Reading a Binder Against the Molybdopterin Synthase Catalytic Subunit

The target is the catalytic subunit of molybdopterin synthase from a eukaryote, an enzyme that helps build the molybdenum cofactor. The sequence used may be one domain of it.

Target sequence: MAEAESDRQRAIQSEADSHSGAGMPADHVEISADPLSLDAVVARCHDDGAGAIVTFVGITRNVFEGKKVLKLEYECYVPMAERKLLELCGLVRGRWDITKIAIAHRTGTVPVGESSVIIAVSSVHRKEALEATHYAIDELKATVPIWKKEFFEGGDVWKENAEQRREPLPPPSSL

The binder is a small protein of 68 residues: an opening loop followed by two helices.

Starting design: MKEPDGEFVYADPQFSIETVRKLLEELGELYLERRRNAKNDEERREADEDYARFVAKYLAFIERKEKQ

Co-folded model of the target and the binder:
């Protein structure tokens, strides 16, 4: 019987229906192909009883390991990512007394300078929000199956080197 | 879809083989529900294609991990 999954899906749909801001659910998760809005994510965490909101914004940098990055591309199986993000919110609440948490992750192309992920956590005092946000981004990367592809400048030359591993490289011991 | 000129890199290499195998089982459950709820042949095709694509990614991850 899939009653537990059905209950989770109904909760996700109810949260989606509350995008107007008023009466927003305490936990918000979102997978979006559209550019993320920091203001929109932060608004999900407003509460008159919360004295702090802490955010993490993951941004595409223009360099990785000495190579110029052109863009990143993210993919995920959306129902799975949503399930794991909601589970992450539960893990956070199991460790800290927070007010609200919102997590948005972008899919598709994320150009240099744009955000791929935004986490916002509100709490009565700053300590819980600071610690929970740090944990949330680390745990997201460790447990949420979102695939990343990096695109580097110099494609033809870069692709040849990657495929052939700059002969004569020794065989990797770990591969 | 833009012409790819990059190389895929896992977002987080910390996933264990055991974790990814459990994710494969969950993926199958979510896929069957998505397919069951599909309203037409196009939605069923999309569900089938997404499932196949991500199963391939998870299996490729397991294969690479086993070679480490």
């Amino acid at each position: 019987m899939a009653e537990a999954e059905s209950d989770r899906q109904r909760a996700i749909q109810s949260e989606a229906d509350s995008h107007s801001g008023a009466g927003m659910p305490a936990d918000h998760v979102e997978i979006s192909a559209d550019p993320l809005s920091l203001d929109a994510v932060v608004a999900r965490c407003h509460d008159d009883g919360a004295g702090a909101i802490v955010t993490f914004v993951g941004i595409t940098r223009n360099v990785f390991e000495g190579k110029k990055v052109l863009k990143l591309e993210y993919e995920c199986y959306v129902p799975m990512a949503e399930r794991k993000l909601l589970e992450l919110c539960g893990l956070v609440r199991g460790r800290w007394d927070i007010t609200k948490i919102a997590i948005a992750h972008r899919t598709g192309t994320v150009p240099v300078g744009e955000s791929s992920v935004i986490i916002a956590v509100s709490s009565v005092h700053r300590k819980e929000a600071l610690e929970a946000t740090h944990y949330a981004i680390d745990e997201l990367k460790a447990t949420v199956p979102i695939w990343k592809k990096e695109f580097f400048e110099g494609g033809d030359v870069w692709k040849e080197n990657a495929e052939q591993r700059r002969e004569p490289l020794p065989p990797p011991s770990s591969l | 879809m833009k012409e790819p000129d990059g190389e895929f890199v896992y977002a987080d290499p910390q996933f264990s083989i055991e974790t990814v195998r459990k994710l494969l089982e969950e993926l199958g459950e979510l896929y069957l529900e998505r397919r069951r709820n599909a309203k037409n042949d196009e939605e069923r095709r999309e569900a089938d294609e997404d499932y196949a694509r991500f199963v391939a990614k998870y299996l490729a991850f397991i294969e690479r991990k086993e070679k480490q």

How does this starting design sit? Its loop lays Phe8 on target Lys149, Tyr10 on target Trp147, and Phe15 on target Thr143 and Pro145. Helix 1 brings Leu23, Leu27 and Leu30 to a greasy patch around target Tyr77, Pro79, Met80 and Pro145, while Glu26 pairs with target Arg83 and Lys84. Helix 2 places Phe54 among target Glu75, Cys76, Tyr77 and Trp147, with Tyr58 and Phe61 also on Trp147. Binder Arg53 and Lys57 both form salt bridges with target Glu75. So the site mixes exposed aromatic and greasy surface with charges of both signs.

The structures and the binding outcomes alike come from a prediction model, and none has been tested in a laboratory. Each round tries replacements on the current lead, which changes only when a variant is predicted to bind better.

Start with the loop. Glu7 has no steady contact with the target. What happens with E7D, which keeps the negative charge on a shorter side chain?

Prediction: binding is unchanged, and the starting design stays the current lead. Asp7 only grazes target Lys149 and Glu150, and the modelled placement of the binder moves. A likely reason is that neither side chain has a firm partner to gain or lose.

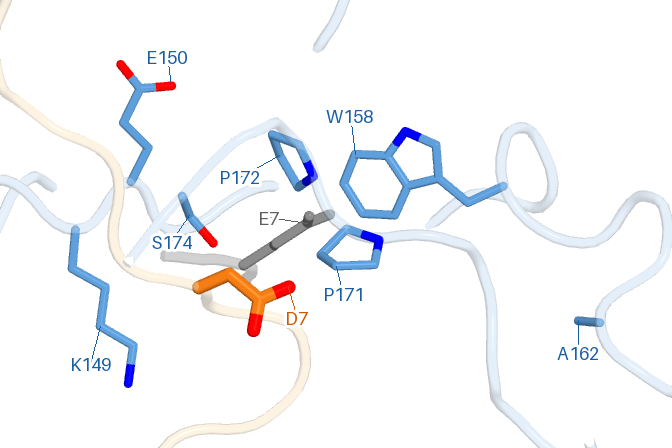
Close-up of E7D, with the old side chain gray, the new one orange, and target residues including Lys149 and Glu150 blue. The close-ups each come from a single predicted structure, whose polar contacts are dashed; the text counts only contacts that most of the models share.

Next door, Phe8 rests on target Lys149. What does a larger aromatic do here, in the replacement F8W?

Prediction: F8W is predicted to bind better, and it becomes the current lead. Trp8 still covers target Lys149 and now also reaches Lys71, Glu73, Glu150 and Phe151. The broader aromatic surface probably helps by covering more of the target.

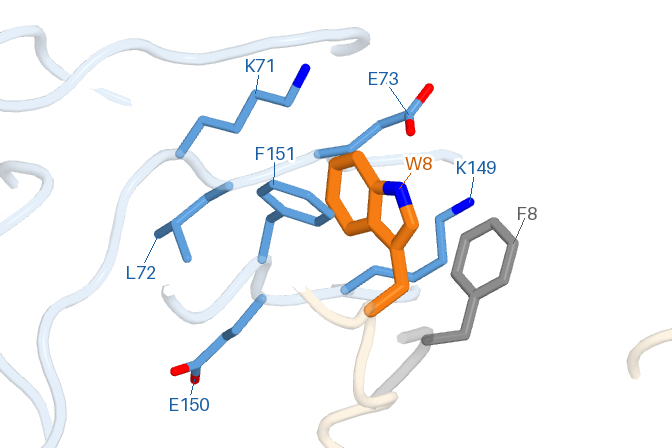
Close-up of F8W beside target residues Lys71, Glu73, Lys149, Glu150 and Phe151.

Now move to helix 1, where Arg34 lightly brushes target Tyr77 and Pro79. Does reversing its charge with R34E matter?

Prediction: there is no real change in binding, so the current lead stands. Glu34 rests on target Pro79 and no longer meets Tyr77. Neither version forms a salt bridge, which may be why the sign of the charge counts for little.

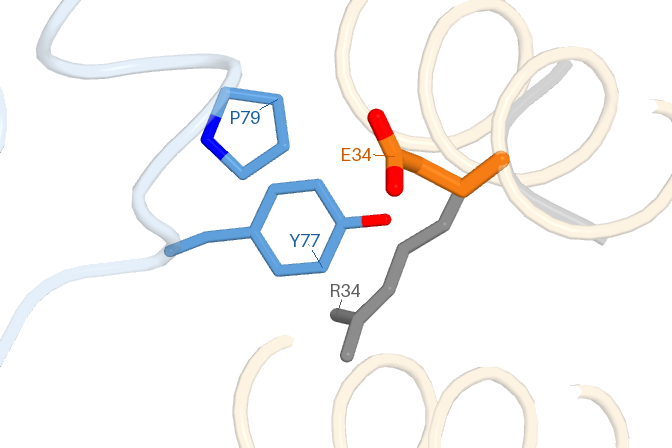
Close-up of R34E near target residues Tyr77 and Pro79.

Three loop positions change together in the next round: G6H/W8E/F15G. Two aromatic side chains leave, and a histidine and a glutamate arrive. Where does that land?

Prediction: binding is unchanged overall, and the three replacements are not kept. Gly15 loses the contacts Phe15 made with target Ala142, Thr143 and Pro145. Glu8 gives up the wide reach of Trp8 but forms a salt bridge with target Lys148, though it also sits near the like charge of Glu150. His6 settles on Glu150, and binder Pro4 and Asp5 gain contacts as the placement moves. Gains and losses may offset each other, but the round cannot say how much each replacement contributes.

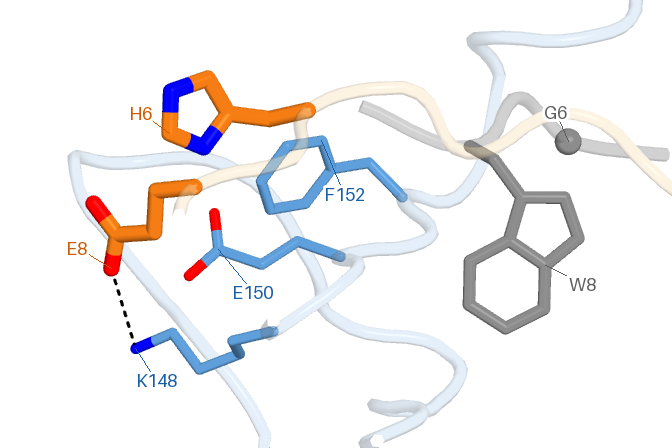
Close-up of W8E and G6H near target residues Lys148, Glu150 and Phe152.

Another triple, Y10L/L23F/Y58F, touches the loop and both helices. In the current lead, Tyr10 lies on target Lys149, Leu23 on Met80 and Pro145, and Tyr58 on Trp147. What do a leucine and two phenylalanines do in their places?

Prediction: the triple is predicted to improve binding, and all three replacements are carried forward in the new current lead. Leu10 now meets target Pro145 and Trp147. Phe23 keeps its old contacts and adds Lys84, while Phe58 keeps Trp147 and adds Met80 and Pro145. Greasy side chains suit this largely nonpolar patch, a reasonable inference for the set, though no single member can claim the gain.

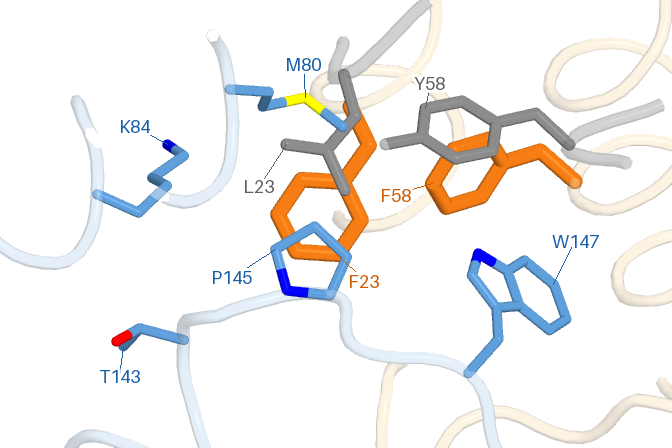
Close-up of L23F and Y58F with target residues Met80, Lys84, Thr143, Pro145 and Trp147.

Can the aromatic at position 54 grow, and can position 23 go back to leucine? The round is K2R/F23L/F54W, with Arg2 replacing a lysine that lightly brushes target Asp156, Val157 and Glu160.

Prediction: the combination is predicted to bind worse, and the current lead stays. Arg2 gains a salt bridge with target Asp156, while Leu23 and Trp54 touch the same target residues as the phenylalanines they replace. Binder Glu26 loses its salt bridge with target Arg83, which may contribute. Beyond that, the contacts do not explain the drop or show which replacement causes it.

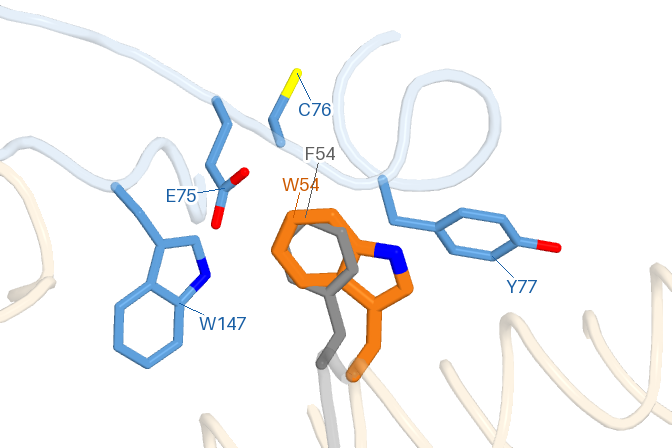
Close-up of F54W among target residues Glu75, Cys76, Tyr77 and Trp147.

The lead has changed since R34E was first tried. Does the same replacement behave differently now, with Arg34 lightly touching only target Tyr77?

Prediction: no, binding is again unchanged, and Arg34 remains. Glu34 once more moves to target Pro79. With one modest contact exchanged for another, this position looks tolerant of either charge.

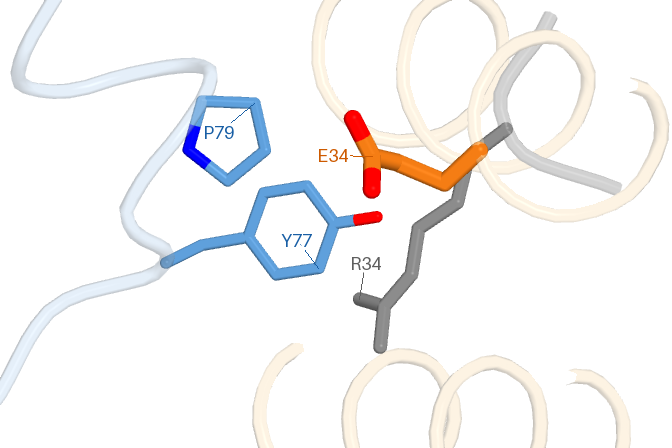
Close-up of R34E in the updated design, near target residues Tyr77 and Pro79.

Return to the start of the loop for E3L/P4K/V9Q. Glu3 and Pro4 have only slight contact with the target, whereas the backbone of Val9 hydrogen-bonds with the backbone of target Lys148. What do the new side chains change?

Prediction: binding holds level, and none of the three is kept. Leu3 finds target Leu70, and Lys4 gains a backbone hydrogen bond with Phe152 and rests on Gly155. Gln9 keeps the backbone bond with Lys148, as expected of a bond that does not involve the side chain. These extra contacts at the edge do not add up to a predicted gain.

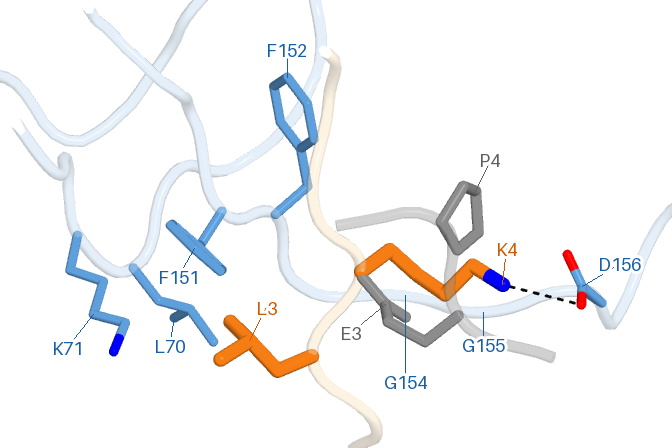
Close-up of E3L and P4K near target residues Leu70, Phe152, Gly155 and Asp156.

What if the phenylalanine at position 54 becomes a charged lysine? The round is M1Q/P4S/F54K, with two polar replacements at the tip of the loop.

Prediction: this set is predicted to bind far worse, and the current lead is kept. Lys54 forms a salt bridge with target Glu75 but loses Cys76 and Trp147. At the tip, Gln1 exchanges Val157 for a hydrogen bond to Glu153, and Ser4 gains a backbone bond with Phe152. Losing the aromatic surface at 54 is a plausible cause, but the round does not isolate it.

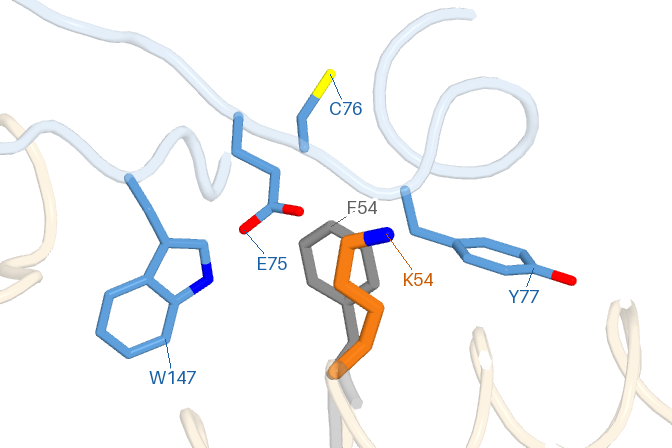
Close-up of F54K with target residues Glu75, Cys76, Tyr77 and Trp147.

One turn along helix 2, Lys57 forms a salt bridge with target Glu75 and leans on Trp147. What if the charge goes, in K57L?

Prediction: binding is unchanged, and Lys57 stays. Leu57 gives up Glu75 and keeps Trp147. Greasy contact with the tryptophan may make up for the lost charge pair.

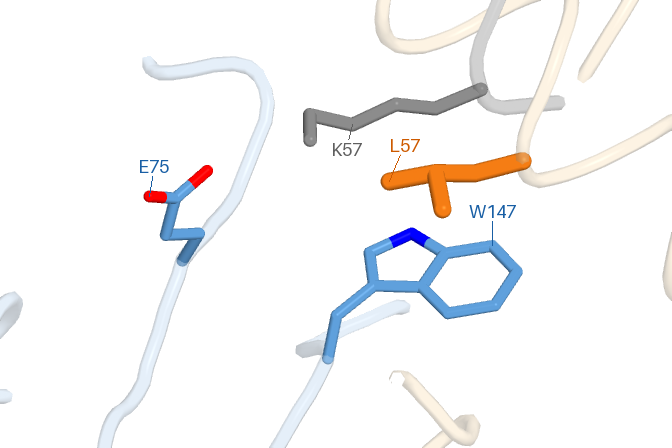
Close-up of K57L near target residues Glu75 and Trp147.

Trp8 now spreads over target Glu73, Tyr74, Glu75, Trp147, Lys148 and Lys149. Would a smaller aromatic with a hydroxyl, W8Y, do the same job?

Prediction: it is level with the current lead, so Trp8 stays. Tyr8 keeps all of those neighbors except Tyr74 and adds a hydrogen bond to Glu73. Elsewhere, binder Glu26 loses its contact and salt bridge with Arg83. Tyrosine is still aromatic, which probably preserves most of what matters here.

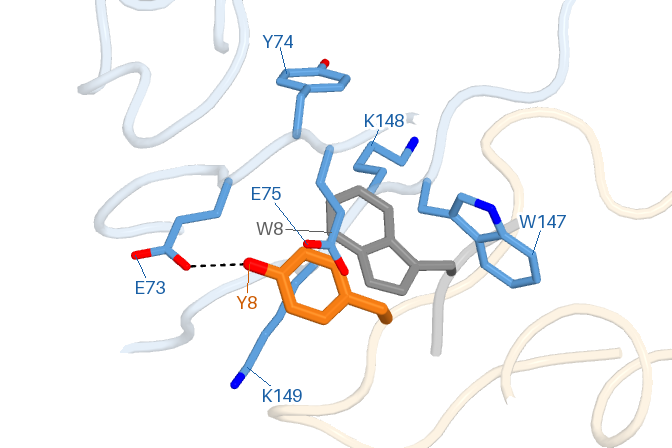
Close-up of W8Y over target residues Glu73, Tyr74, Glu75, Trp147, Lys148 and Lys149.

Position 54 comes back alone. Is any greasy side chain enough, or does size matter, in F54V?

Prediction: binding is strongly reduced, and Phe54 stays. Val54 reaches only target Tyr77, losing Glu75, Cys76 and Trp147, and the placement of the binder moves. Since this is a single replacement, the loss belongs to it. Valine is probably too small to fill the space the aromatic ring occupied.

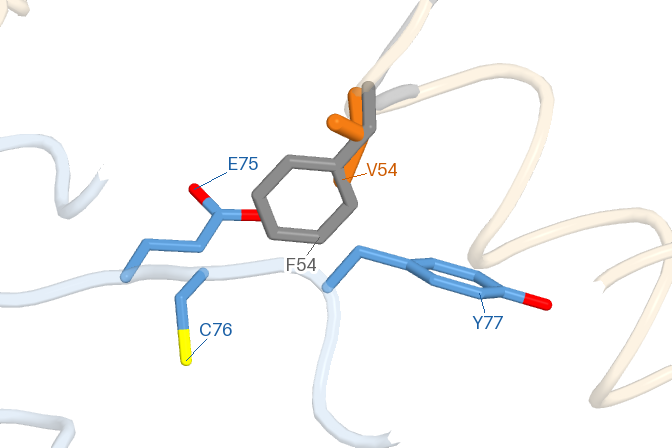
Close-up of F54V near target residues Glu75, Cys76 and Tyr77.

Next, W8L/L27D trims the loop tryptophan and puts a negative charge on helix 1, where Leu27 faces target Tyr77. How does this pair fare?

Prediction: the pair is predicted to bind far worse, and neither replacement is kept. Leu8 loses target Glu73, Tyr74 and Glu75, while Asp27 still meets Tyr77. The placement moves, and binder Glu26 loses Arg83. A charge in a greasy spot and a smaller side chain at 8 could each hurt; the round cannot separate them.

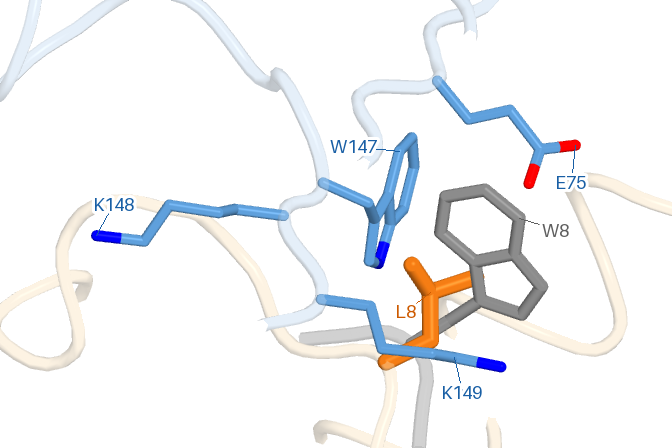
Close-up of W8L near target residues Glu75, Trp147, Lys148 and Lys149.

Pro4 lightly brushes target Asp156. Does a large aromatic, P4Y, find something to hold?

Prediction: P4Y leaves binding unchanged, and Pro4 remains. Tyr4 does rest on target Phe152 and gains a backbone hydrogen bond with it, and its neighbors Met1, Lys2 and Glu3 pick up contacts too. Why these additions bring no predicted benefit is not clear from the contacts.

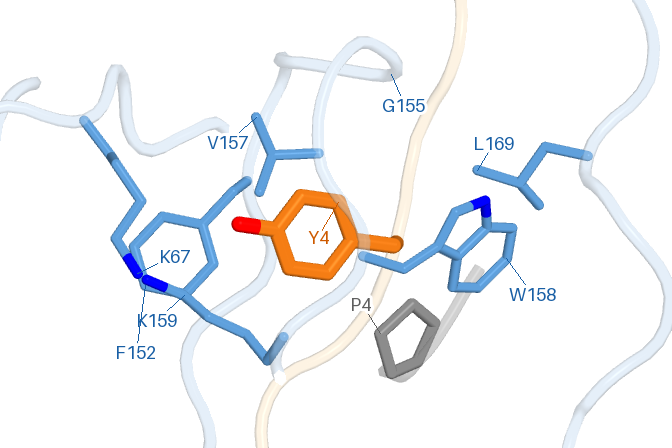
Close-up of P4Y near target residues Phe152, Gly155, Val157 and Trp158.

On helix 1, F23A/E26Y shrinks one side chain and swaps a charge for an aromatic ring. Phe23 covers target Met80, Lys84 and Pro145; Glu26 pairs with Arg83 and Lys84. What follows?

Prediction: binding is reduced, and the current lead holds. Ala23 only skims Met80 and Pro145. Tyr26 still lies on Met80 and Arg83 but has no salt bridge. Lost greasy surface and lost charge pairing both fit the result, and their shares remain unknown.

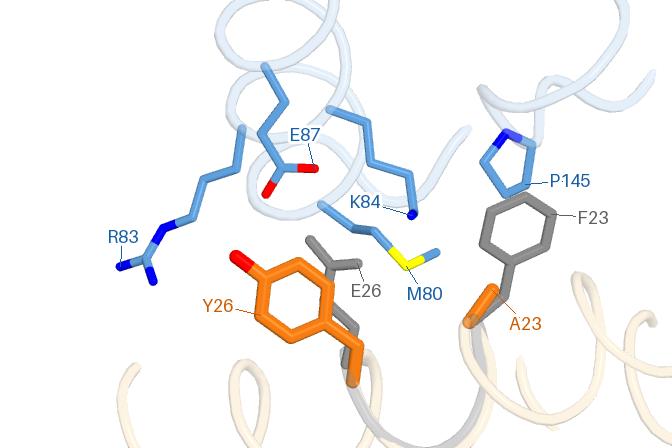
Close-up of E26Y and F23A with target residues Met80, Arg83, Lys84 and Pro145.

Lysine at position 4 has appeared once, in company. What does P4K do by itself?

Prediction: nothing measurable shifts in the model's ranking; binding is unchanged, and Pro4 stays. Lys4 again gains the backbone hydrogen bond with target Phe152 and rests on Gly155. This position seems to lie where added contact counts for little.

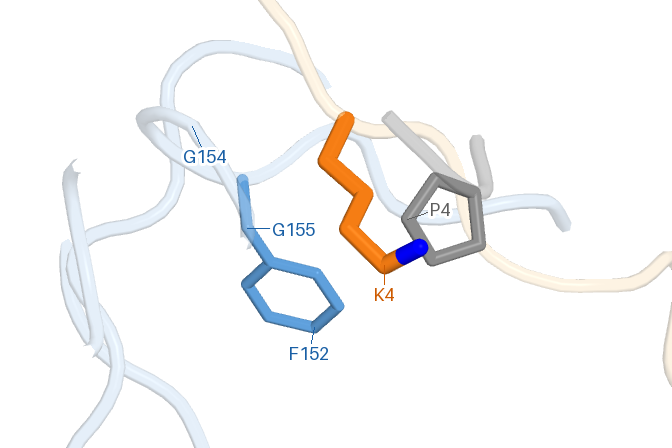
Close-up of P4K near target residues Phe152, Gly154 and Gly155.

Further along the loop, the backbone of Ala11 hydrogen-bonds with the backbone of target Ile146, and Asp12 rests on Lys141. What does A11I/D12N change?

Prediction: the pair is predicted to bind better, and both replacements enter the new current lead. Ile11 keeps the backbone bond and adds side-chain contact with Ile146 and Lys148. Asn12 leaves Lys141, rests on Ala142 and hydrogen-bonds to its backbone. More greasy surface at 11 and a neutral polar group at 12 both fit the gain, but their effects are not separated.

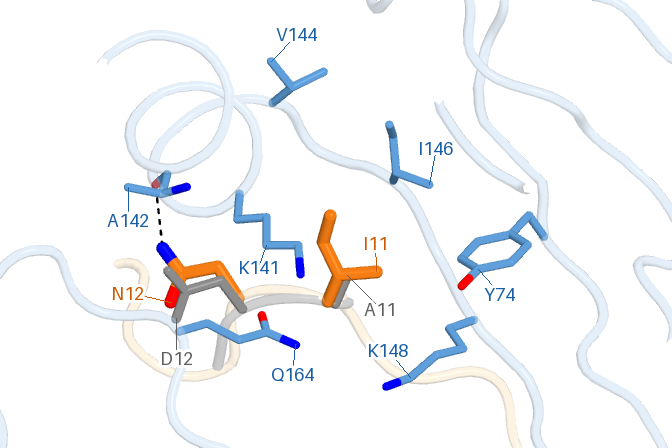
Close-up of A11I and D12N near target residues Lys141, Ala142, Ile146 and Lys148.

Can the same region be tuned further? L10I/I11M/F54Y swaps two greasy side chains for others and adds a hydroxyl at position 54.

Prediction: the triple is about equal to the current lead, so none of it is kept. Ile10 keeps target Pro145 and Trp147. Met11 holds its earlier contacts and adds Tyr74 and Lys141. Tyr54 keeps the contacts of Phe54 and adds a hydrogen bond to the backbone of Cys76. The swaps preserve greasy or aromatic character, which may be why little changes.

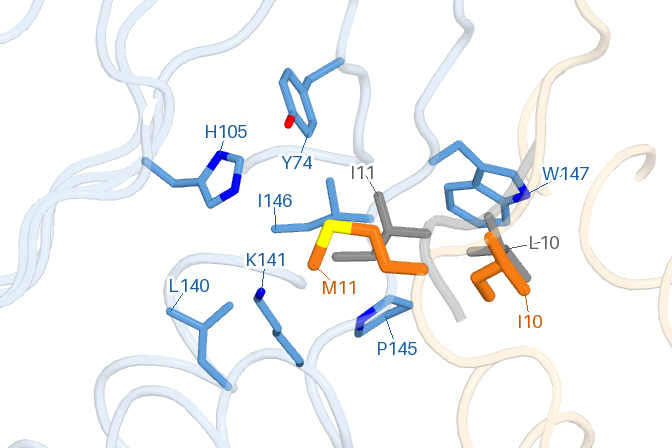
Close-up of I11M and L10I near target residues Tyr74, Lys141, Pro145, Ile146 and Trp147.

The overall best is therefore the lead from the A11I/D12N round. It carries F8W/Y10L/A11I/D12N/L23F/Y58F and is predicted to bind far better than the starting design.

Final design: MKEPDGEWVLINPQFSIETVRKFLEELGELYLERRRNAKNDEERREADEDYARFVAKFLAFIERKEKQ

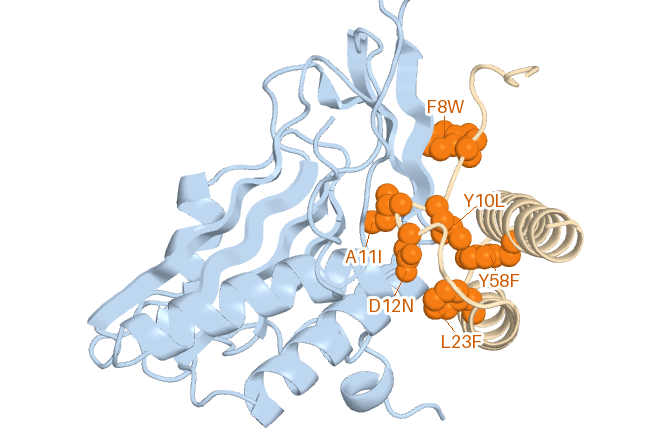
The whole final complex, target pale blue and binder pale orange, with the side chains that differ from the start as orange spheres.

What does this target want from a binder? The predictions favor a broad greasy and aromatic face, with charges placed around it. The clearest position is 54 on helix 2, beside target Glu75, Cys76, Tyr77 and Trp147. It needs a large aromatic: valine alone is predicted to be far worse, and lysine fares as badly in company. Tyrosine appears tolerated within a triple, while tryptophan occurs only in a set that loses ground.

At loop position 8, tryptophan is favored over phenylalanine, and tyrosine matches it. Leucine appears only in a poor pair, and glutamate in a neutral triple, so the need for an aromatic is likely but not proven. Positions 10 and 11 suit greasy side chains facing target Pro145, Trp147 and Ile146, and asparagine at 12 accompanies a gain. On the helices, phenylalanine at 23 and 58 belongs to an improved set. Shrinking 23 to alanine while removing the charge of Glu26 is predicted to cost binding, so keeping both is the cautious choice, with Glu26 facing target Arg83 and Lys84.

Position 57 accepts lysine or leucine, and position 34 accepts either charge. Position 4 takes lysine or tyrosine without predicted gain, so effort is better spent elsewhere. What to avoid is a small side chain at 54 and, more tentatively, a charge there or at 27, where the target offers Tyr77. A new contact or salt bridge is not a benefit in itself: several rounds add one and are predicted to gain nothing.